# Antibody Fv substitutions at the interface with an FxLYD domain protein

The starting design was a 226-residue antibody Fv that could not be placed reliably on its target, an FxLYD domain-containing protein from Phenylobacterium sp. Every structure and effect reported here came from prediction, not measurement.

Target: MIELIFAAALANSIAAPPGIWARARWGAMRPNIELEIENRSTVKAWLVDVTCKAYDARGAVVAVSTSNVAELEPGERTKTWAVADGRATAVRFACNVDVNDWRRPD

Starting design: VH: QVQLVQSGAEVKKPGASVKVSCETSGYDFTDYIMSWVRQAPGHGLEWMGWILPRSGITNYAQKLQGRVTMTTDTSTSTAYMELRSLRSDDTAVYYCARPLRGSFFSGYWGQGTLVTVSS VL: DIQMTQSPSSVSASVGDRVTITCRASQGIFNGVAWFQHKPGKAPKLLIYATSNLQSGVPSRFSGSGSGTDFTLTISSLQPEDFATYYCQQSDKKSPTFGQGTRLEIK

Modelled complex:
Amino acid sequence: MIELIFAAALANSIAAPPGIWARARWGAMRPNIELEIENRSTVKAWLVDVTCKAYDARGAVVAVSTSNVAELEPGERTKTWAVADGRATAVRFACNVDVNDWRRPD
Amino acid sequence: QVQLVQSGAEVKKPGASVKVSCETSGYDFTDYIMSWVRQAPGHGLEWMGWILPRSGITNYAQKLQGRVTMTTDTSTSTAYMELRSLRSDDTAVYYCARPLRGSFFSGYWGQGTLVTVSS
Amino acid sequence: DIQMTQSPSSVSASVGDRVTITCRASQGIFNGVAWFQHKPGKAPKLLIYATSNLQSGVPSRFSGSGSGTDFTLTISSLQPEDFATYYCQQSDKKSPTFGQGTRLEIK
Repeated sequence: MIELIFAAALANSIAAPPGIWARARWGAMRPNIELEIENRSTVKAWLVDVTCKAYDARGAVVAVSTSNVAELEPGERTKTWAVADGRATAVRFACNVDVNDWRRPD
Repeated sequence: QVQLVQSGAEVKKPGASVKVSCETSGYDFTDYIMSWVRQAPGHGLEWMGWILPRSGITNYAQKLQGRVTMTTDTSTSTAYMELRSLRSDDTAVYYCARPLRGSFFSGYWGQGTLVTVSS
Repeated sequence: DIQMTQSPSSVSASVGDRVTITCRASQGIFNGVAWFQHKPGKAPKLLIYATSNLQSGVPSRFSGSGSGTDFTLTISSLQPEDFATYYCQQSDKKSPTFGQGTRLEIK
């Protein structure tokens, strides 16, 4: 029970609004986070930000990093990066995708 | 064919304001941000801010917060940059620049507008 | 903001020389850098974007490389028209800041 809760709290995550698909994983080189973002809506998205928080083994935030894409056409997929921690102490990350301007997906 | 044509040179006194225009053609004005960059004599390029014409969203360089206003007129495909409370160190060539698709890299540039601030 | 520091501040070189200019970011970046050539009285000209992509119409003697915090612009055989000031630009934080510039002068 405690082990199960602890394991779930250590999982990496990325959250995105409706119409955006996103994937995040540790890069081949520490401490980069590889990001992949696709606009699966029917409308163009502008000012797409990905904000990642990185956590050490104690659960403390050790870095906050933002990546951005100026615009993303419907159906377009792109790759970008975030940096989890320049000292490589991070063991987990959580990211959020925000679209700051778009015509509302129908 | 992307073209950015700026207004002419201006001479201003300290404390005044200046408004530089950037008329665009050859692309959909509302699809891209418009950045403003300046270069003072003897100095490097300094990013001032950008505006997204579609929605009016702006992002200004911290050092210029409170003194700069960027606006657009979509009916004329024209961007404007107004700098207030001018000082002598605002003497510079001011450029508008449109990014490359999908990025904030300044791919297309206006010809520049010299603004001279002198007493 | 991410600070971009160029090195050297100036370089004196002869036609035919190989010239390398570096740009260092204050933290790791991943959108890469753009490189610009700027001559007095003209608008800056984009040479390279996203670290290593040559802009259309730019001679192949220009090349770029790098990752993380360290980026380079190389001119493999300097031509008379290459004497100018060169700038790098990053775009990682919606605040696309420039390096301070490297002046390339004829020896």

Binder residues carry the prefix H: (heavy chain) or L: (light chain), and unprefixed residues belong to the target. Numbering is sequential along each chain.

## The heavy- and light-chain loops

The predicted interface of H:R54L + L:N31G + L:S91N was worse than that of the start, which remained the working design. The mutant removed a charge from CDR-H2 and altered CDR-L1 and CDR-L3. Neither design had a dependable placement, so contacts could not explain the difference.

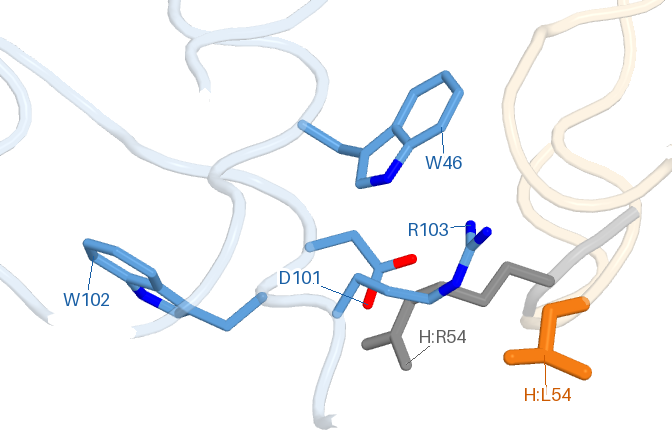
H:R54L near target W46, D101 and R103, with the old side chain gray, the new one orange and target residues blue. These views use one predicted model apiece and draw its polar contacts as dashes; the discussion ignores those that don't recur across predictions.

H:R54Y + H:R101K + L:A50P was predicted to enhance affinity and became the working design. The Fv now took a defined position: H:Y54 in CDR-H2 lay against R103, and H:K101 in CDR-H3 formed salt bridges with E71 and E76. L:P50 in CDR-L2 made no consistent contact. Aromatic rings pack well against arginine, and lysine complements glutamates, but no substitution could be credited individually.

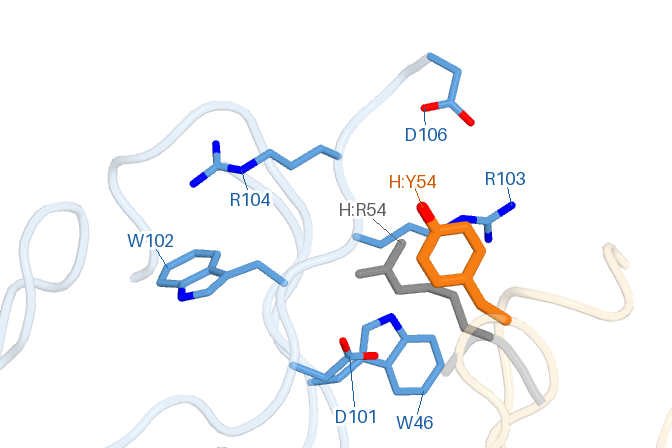
H:R54Y near target W46, D101, R103 and R104.

## CDR-H3 and the surrounding loops

For H:F104M, predicted binding was far weaker than that of the working design. H:F104 had rested on L47 and A70, and with methionine the Fv lost its defined position. This hydrophobic patch probably suited a broad, rigid ring better than a flexible chain.

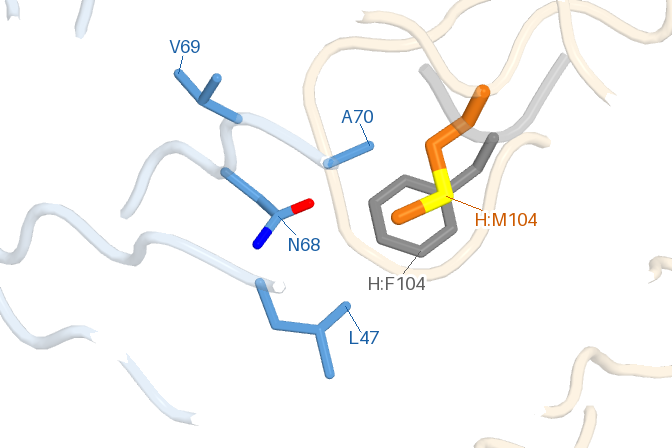
H:F104M near target L47, N68 and A70.

The H:Y54Q + H:K101I + L:K93L mutant was predicted to associate far less readily and had no reliable placement. It removed the ring against R103 and the charge paired with E71 and E76. These losses plausibly mattered more than that of L:K93 in CDR-L3, which had only grazed T66 and N68.

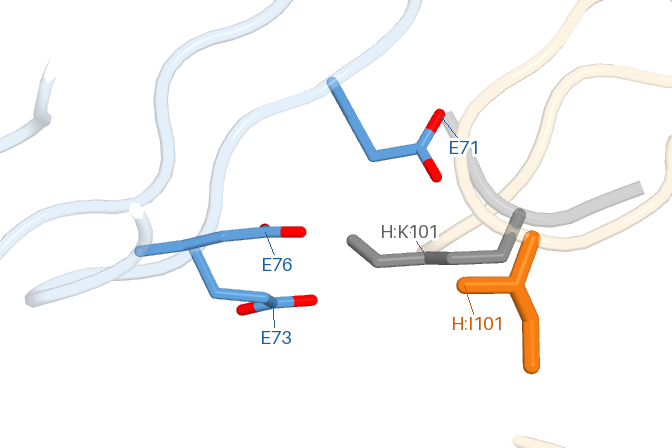
H:K101I, superimposed on the earlier design's pose, near target E71, E73 and E76.

The modelled interface of H:G102N was about equal to that of the working design, and glycine was retained. Asparagine preserved the backbone hydrogen bonds to A70 and E71 and added bonds to E76 and the backbone of E71. The cost of desolvating and ordering the amide may have offset these additions.

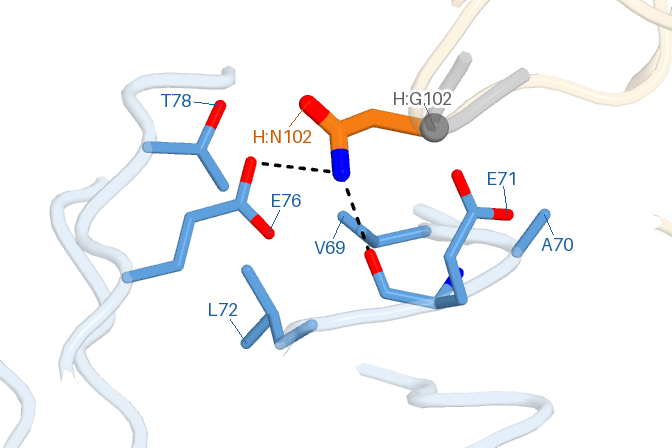
H:G102N near target A70, E71 and E76.

## CDR-L1, CDR-L3 and the target strands

The L:I29T substitution was roughly neutral for predicted affinity, leaving the working design unchanged. Isoleucine at this CDR-L1 position had no persistent contact, and threonine only brushed V83, consistent with a peripheral site.

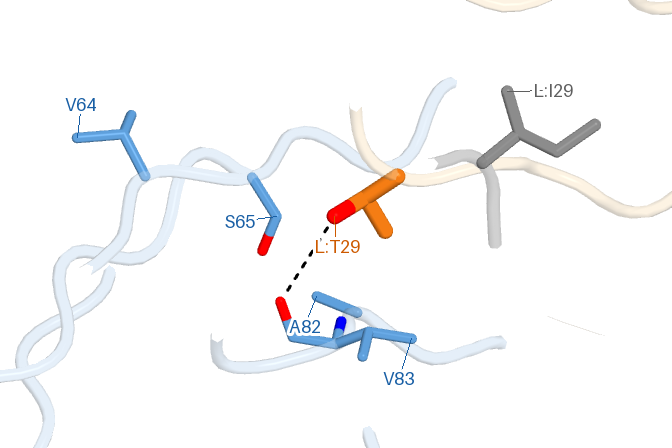
L:I29T near target S65, A82 and V83, with the old binder superimposed on the new pose.

For L:I29T + L:F30T + L:K93N, predicted binding was stronger, and all three substitutions were carried forward. L:F30 had lain against W81 and V83, whereas L:T30 hydrogen-bonded to the backbone of T66. L:N93 replaced a glancing contact with a backbone hydrogen bond to N68, and H:F104 gained packing against N68. L:T29 made no stable contact. Polar pairing with the strand carrying T66 and N68 offered a likely explanation.

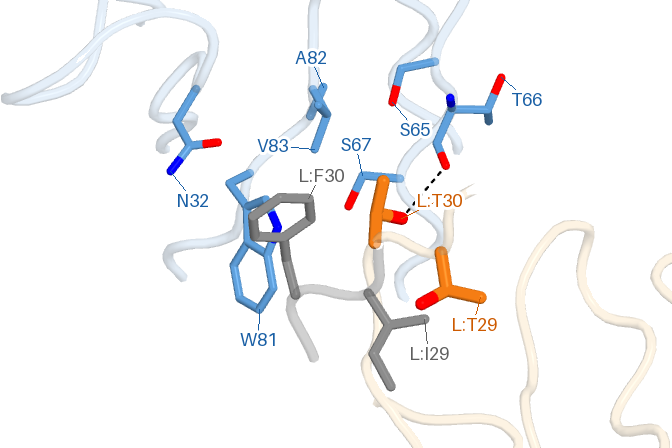
L:F30T and L:I29T near target T66, W81 and V83.

The L:T30F reversion was predicted to associate less readily and was not kept. Phenylalanine regained contact with V83 but gave up the bond to T66, and a new salt bridge between H:D31 and R103 did not compensate. This mutant isolated L:30, suggesting that a small hydroxyl group reaching the strand backbone was worth more there than hydrophobic bulk.

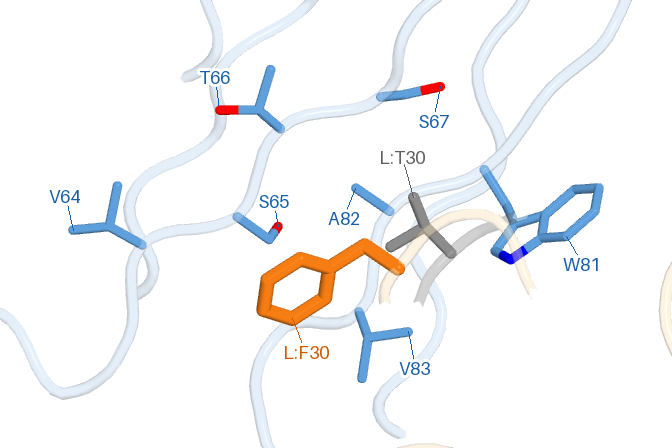
L:T30F near target T66, W81 and V83.

The predicted interface of H:K101G + L:T30H + L:N93F was far worse, with no well-defined binding position. The replaced residues had engaged E71 and E76, the T66 backbone and N68, respectively. Losing the salt bridges or crowding the strand with rings could each have contributed.

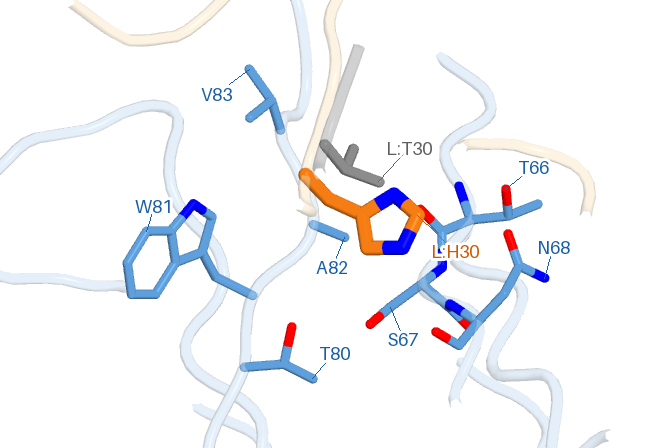
L:T30H near target T66, S67 and W81.

## The surface around target W46 and L47

The H:F104V substitution sharply reduced predicted affinity and left the placement uncertain. Phenylalanine had spanned L47, N68 and A70, a surface that valine was probably too short to cover. Together with the methionine result, this suggested that hydrophobicity alone was insufficient.

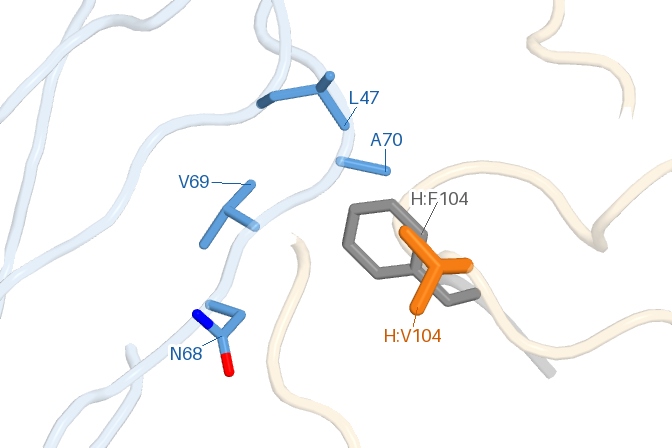
H:F104V near target L47, N68 and A70.

For H:L52D, computed binding was far weaker, and no dependable pose emerged. H:L52 in CDR-H2 had packed against W46 and D101. Aspartate presumably removed nonpolar cover from the tryptophan while bringing a negative charge close to D101.

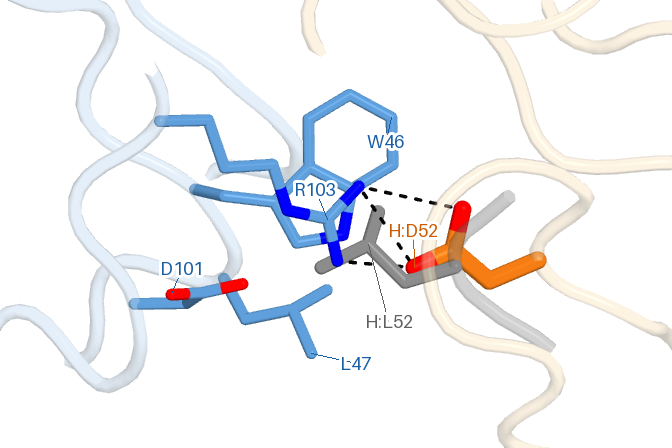
H:L52D near target W46, L47 and D101.

The H:I33V + H:G102E + H:F104A mutant was expected to associate far less readily and could not be positioned reliably. It shortened a CDR-H1 side chain touching W46, put an acid where glycine had bonded to A70 and E71, and deleted the H:F104 ring. Given the earlier H:104 mutants, the missing ring might have sufficed, although repulsion from E71 was also possible.

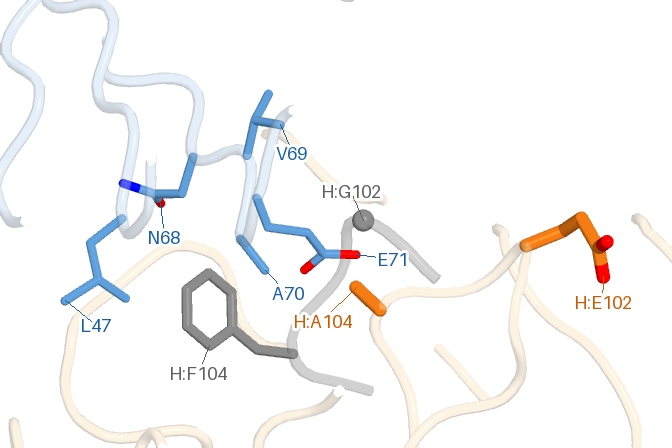
H:G102E and H:F104A, superimposed on the earlier design's pose, near target L47, N68, A70 and E71.

## CDR-L3 and the heavy-chain periphery

The modelled interface of H:T30Q + L:N93T + L:K94D was far worse, and its geometry was uncertain. H:T30 in CDR-H1 had hydrogen-bonded to R103, and the L:N93 backbone to N68. L:K94 had lain along L47 and N68 and formed a salt bridge with D49. Charge reversal beside D49 was a likely cause, but it was not tested alone.

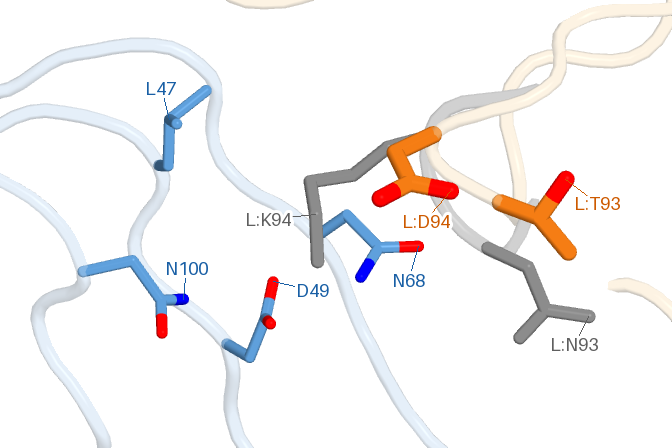
L:K94D and L:N93T, superimposed on the earlier design's pose, near target L47, D49 and N68.

The L:N93G substitution enhanced predicted affinity and entered the working design. The backbone hydrogen bond to N68 persisted without a side chain. Although L:K94 lost contact with L47, H:D31 gained a backbone hydrogen bond to W46, H:Y32 met E71, and H:Y54 met W46. Glycine may have relaxed CDR-L3 enough for the heavy chain to seat more closely.

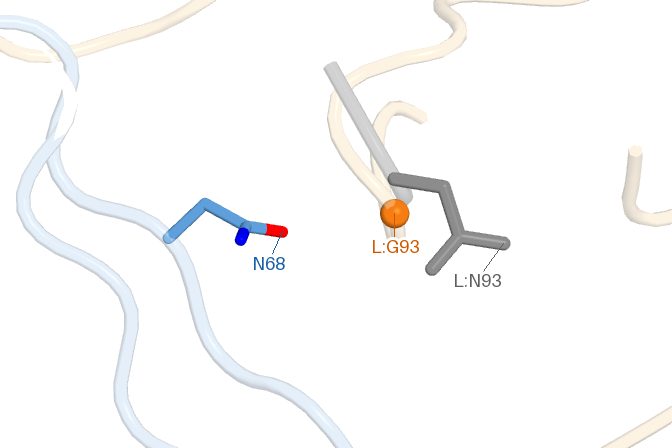
L:N93G near target N68.

For H:T30I + H:S55Q + L:K94T, predicted binding was far weaker, and the mutant was discarded. H:I30 packed against R103, where threonine had only grazed W46. However, H:Q55 lost the hydrogen bond that serine made to D101, and L:T94 lost the D49 salt bridge and scarcely reached N68. H:D31 and H:Y54 also lost their interactions with W46, and H:L52 its packing against D101. The lost polar pairings probably contributed, but their effects were not separated.

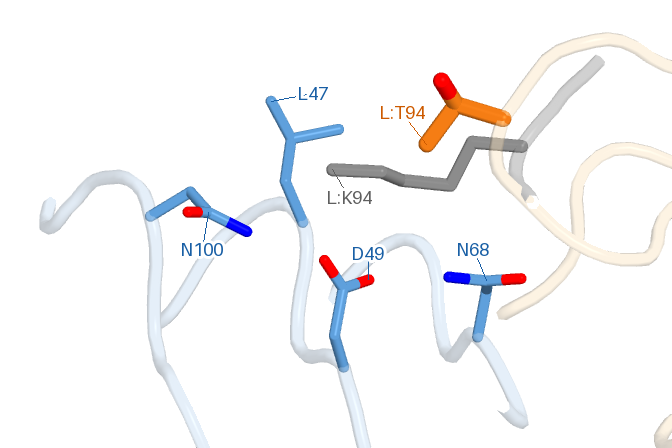
L:K94T near target L47, D49 and N68.

## The complete interface

The best design carried H:R54Y + H:R101K + L:I29T + L:F30T + L:A50P + L:K93G. Its predicted binding was far better than that of the start, and its interface was modelled with moderate confidence.

Final design: VH: QVQLVQSGAEVKKPGASVKVSCETSGYDFTDYIMSWVRQAPGHGLEWMGWILPYSGITNYAQKLQGRVTMTTDTSTSTAYMELRSLRSDDTAVYYCARPLKGSFFSGYWGQGTLVTVSS VL: DIQMTQSPSSVSASVGDRVTITCRASQGTTNGVAWFQHKPGKAPKLLIYPTSNLQSGVPSRFSGSGSGTDFTLTISSLQPEDFATYYCQQSDGKSPTFGQGTRLEIK

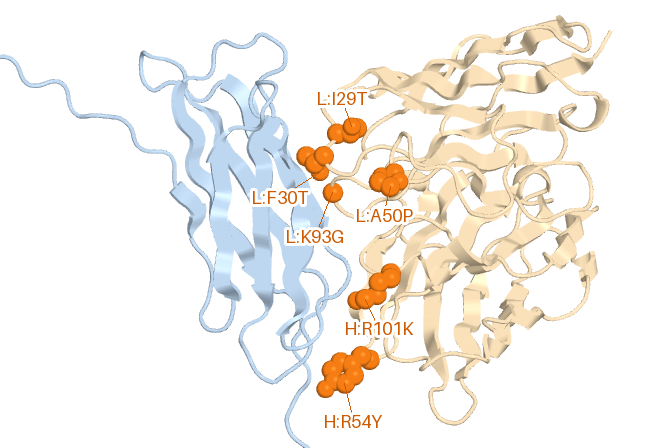
The final complex, with the target pale blue, the binder pale orange and side chains that differ from the start as orange spheres.

The predictions favored a hydrophobic center flanked by complementary charges. Single substitutions supported phenylalanine at H:104 over L47, N68 and A70, and leucine at H:52 against W46 and L47. They also favored small residues along the target strand: threonine at L:30 for the T66 backbone, and glycine at L:93 beside N68.

Evidence from combined substitutions was less direct. It pointed to lysine at H:101 facing E71 and E76, lysine at L:94 facing D49, tyrosine at H:54 against W46 and R103, and serine at H:55 bonding to D101.

The predictions disfavored replacing the H:104 ring, placing a bulky ring at L:30, and introducing acids near the target's own carboxylates, most clearly at H:52. Additional side-chain hydrogen bonds at H:102 brought no predicted advantage.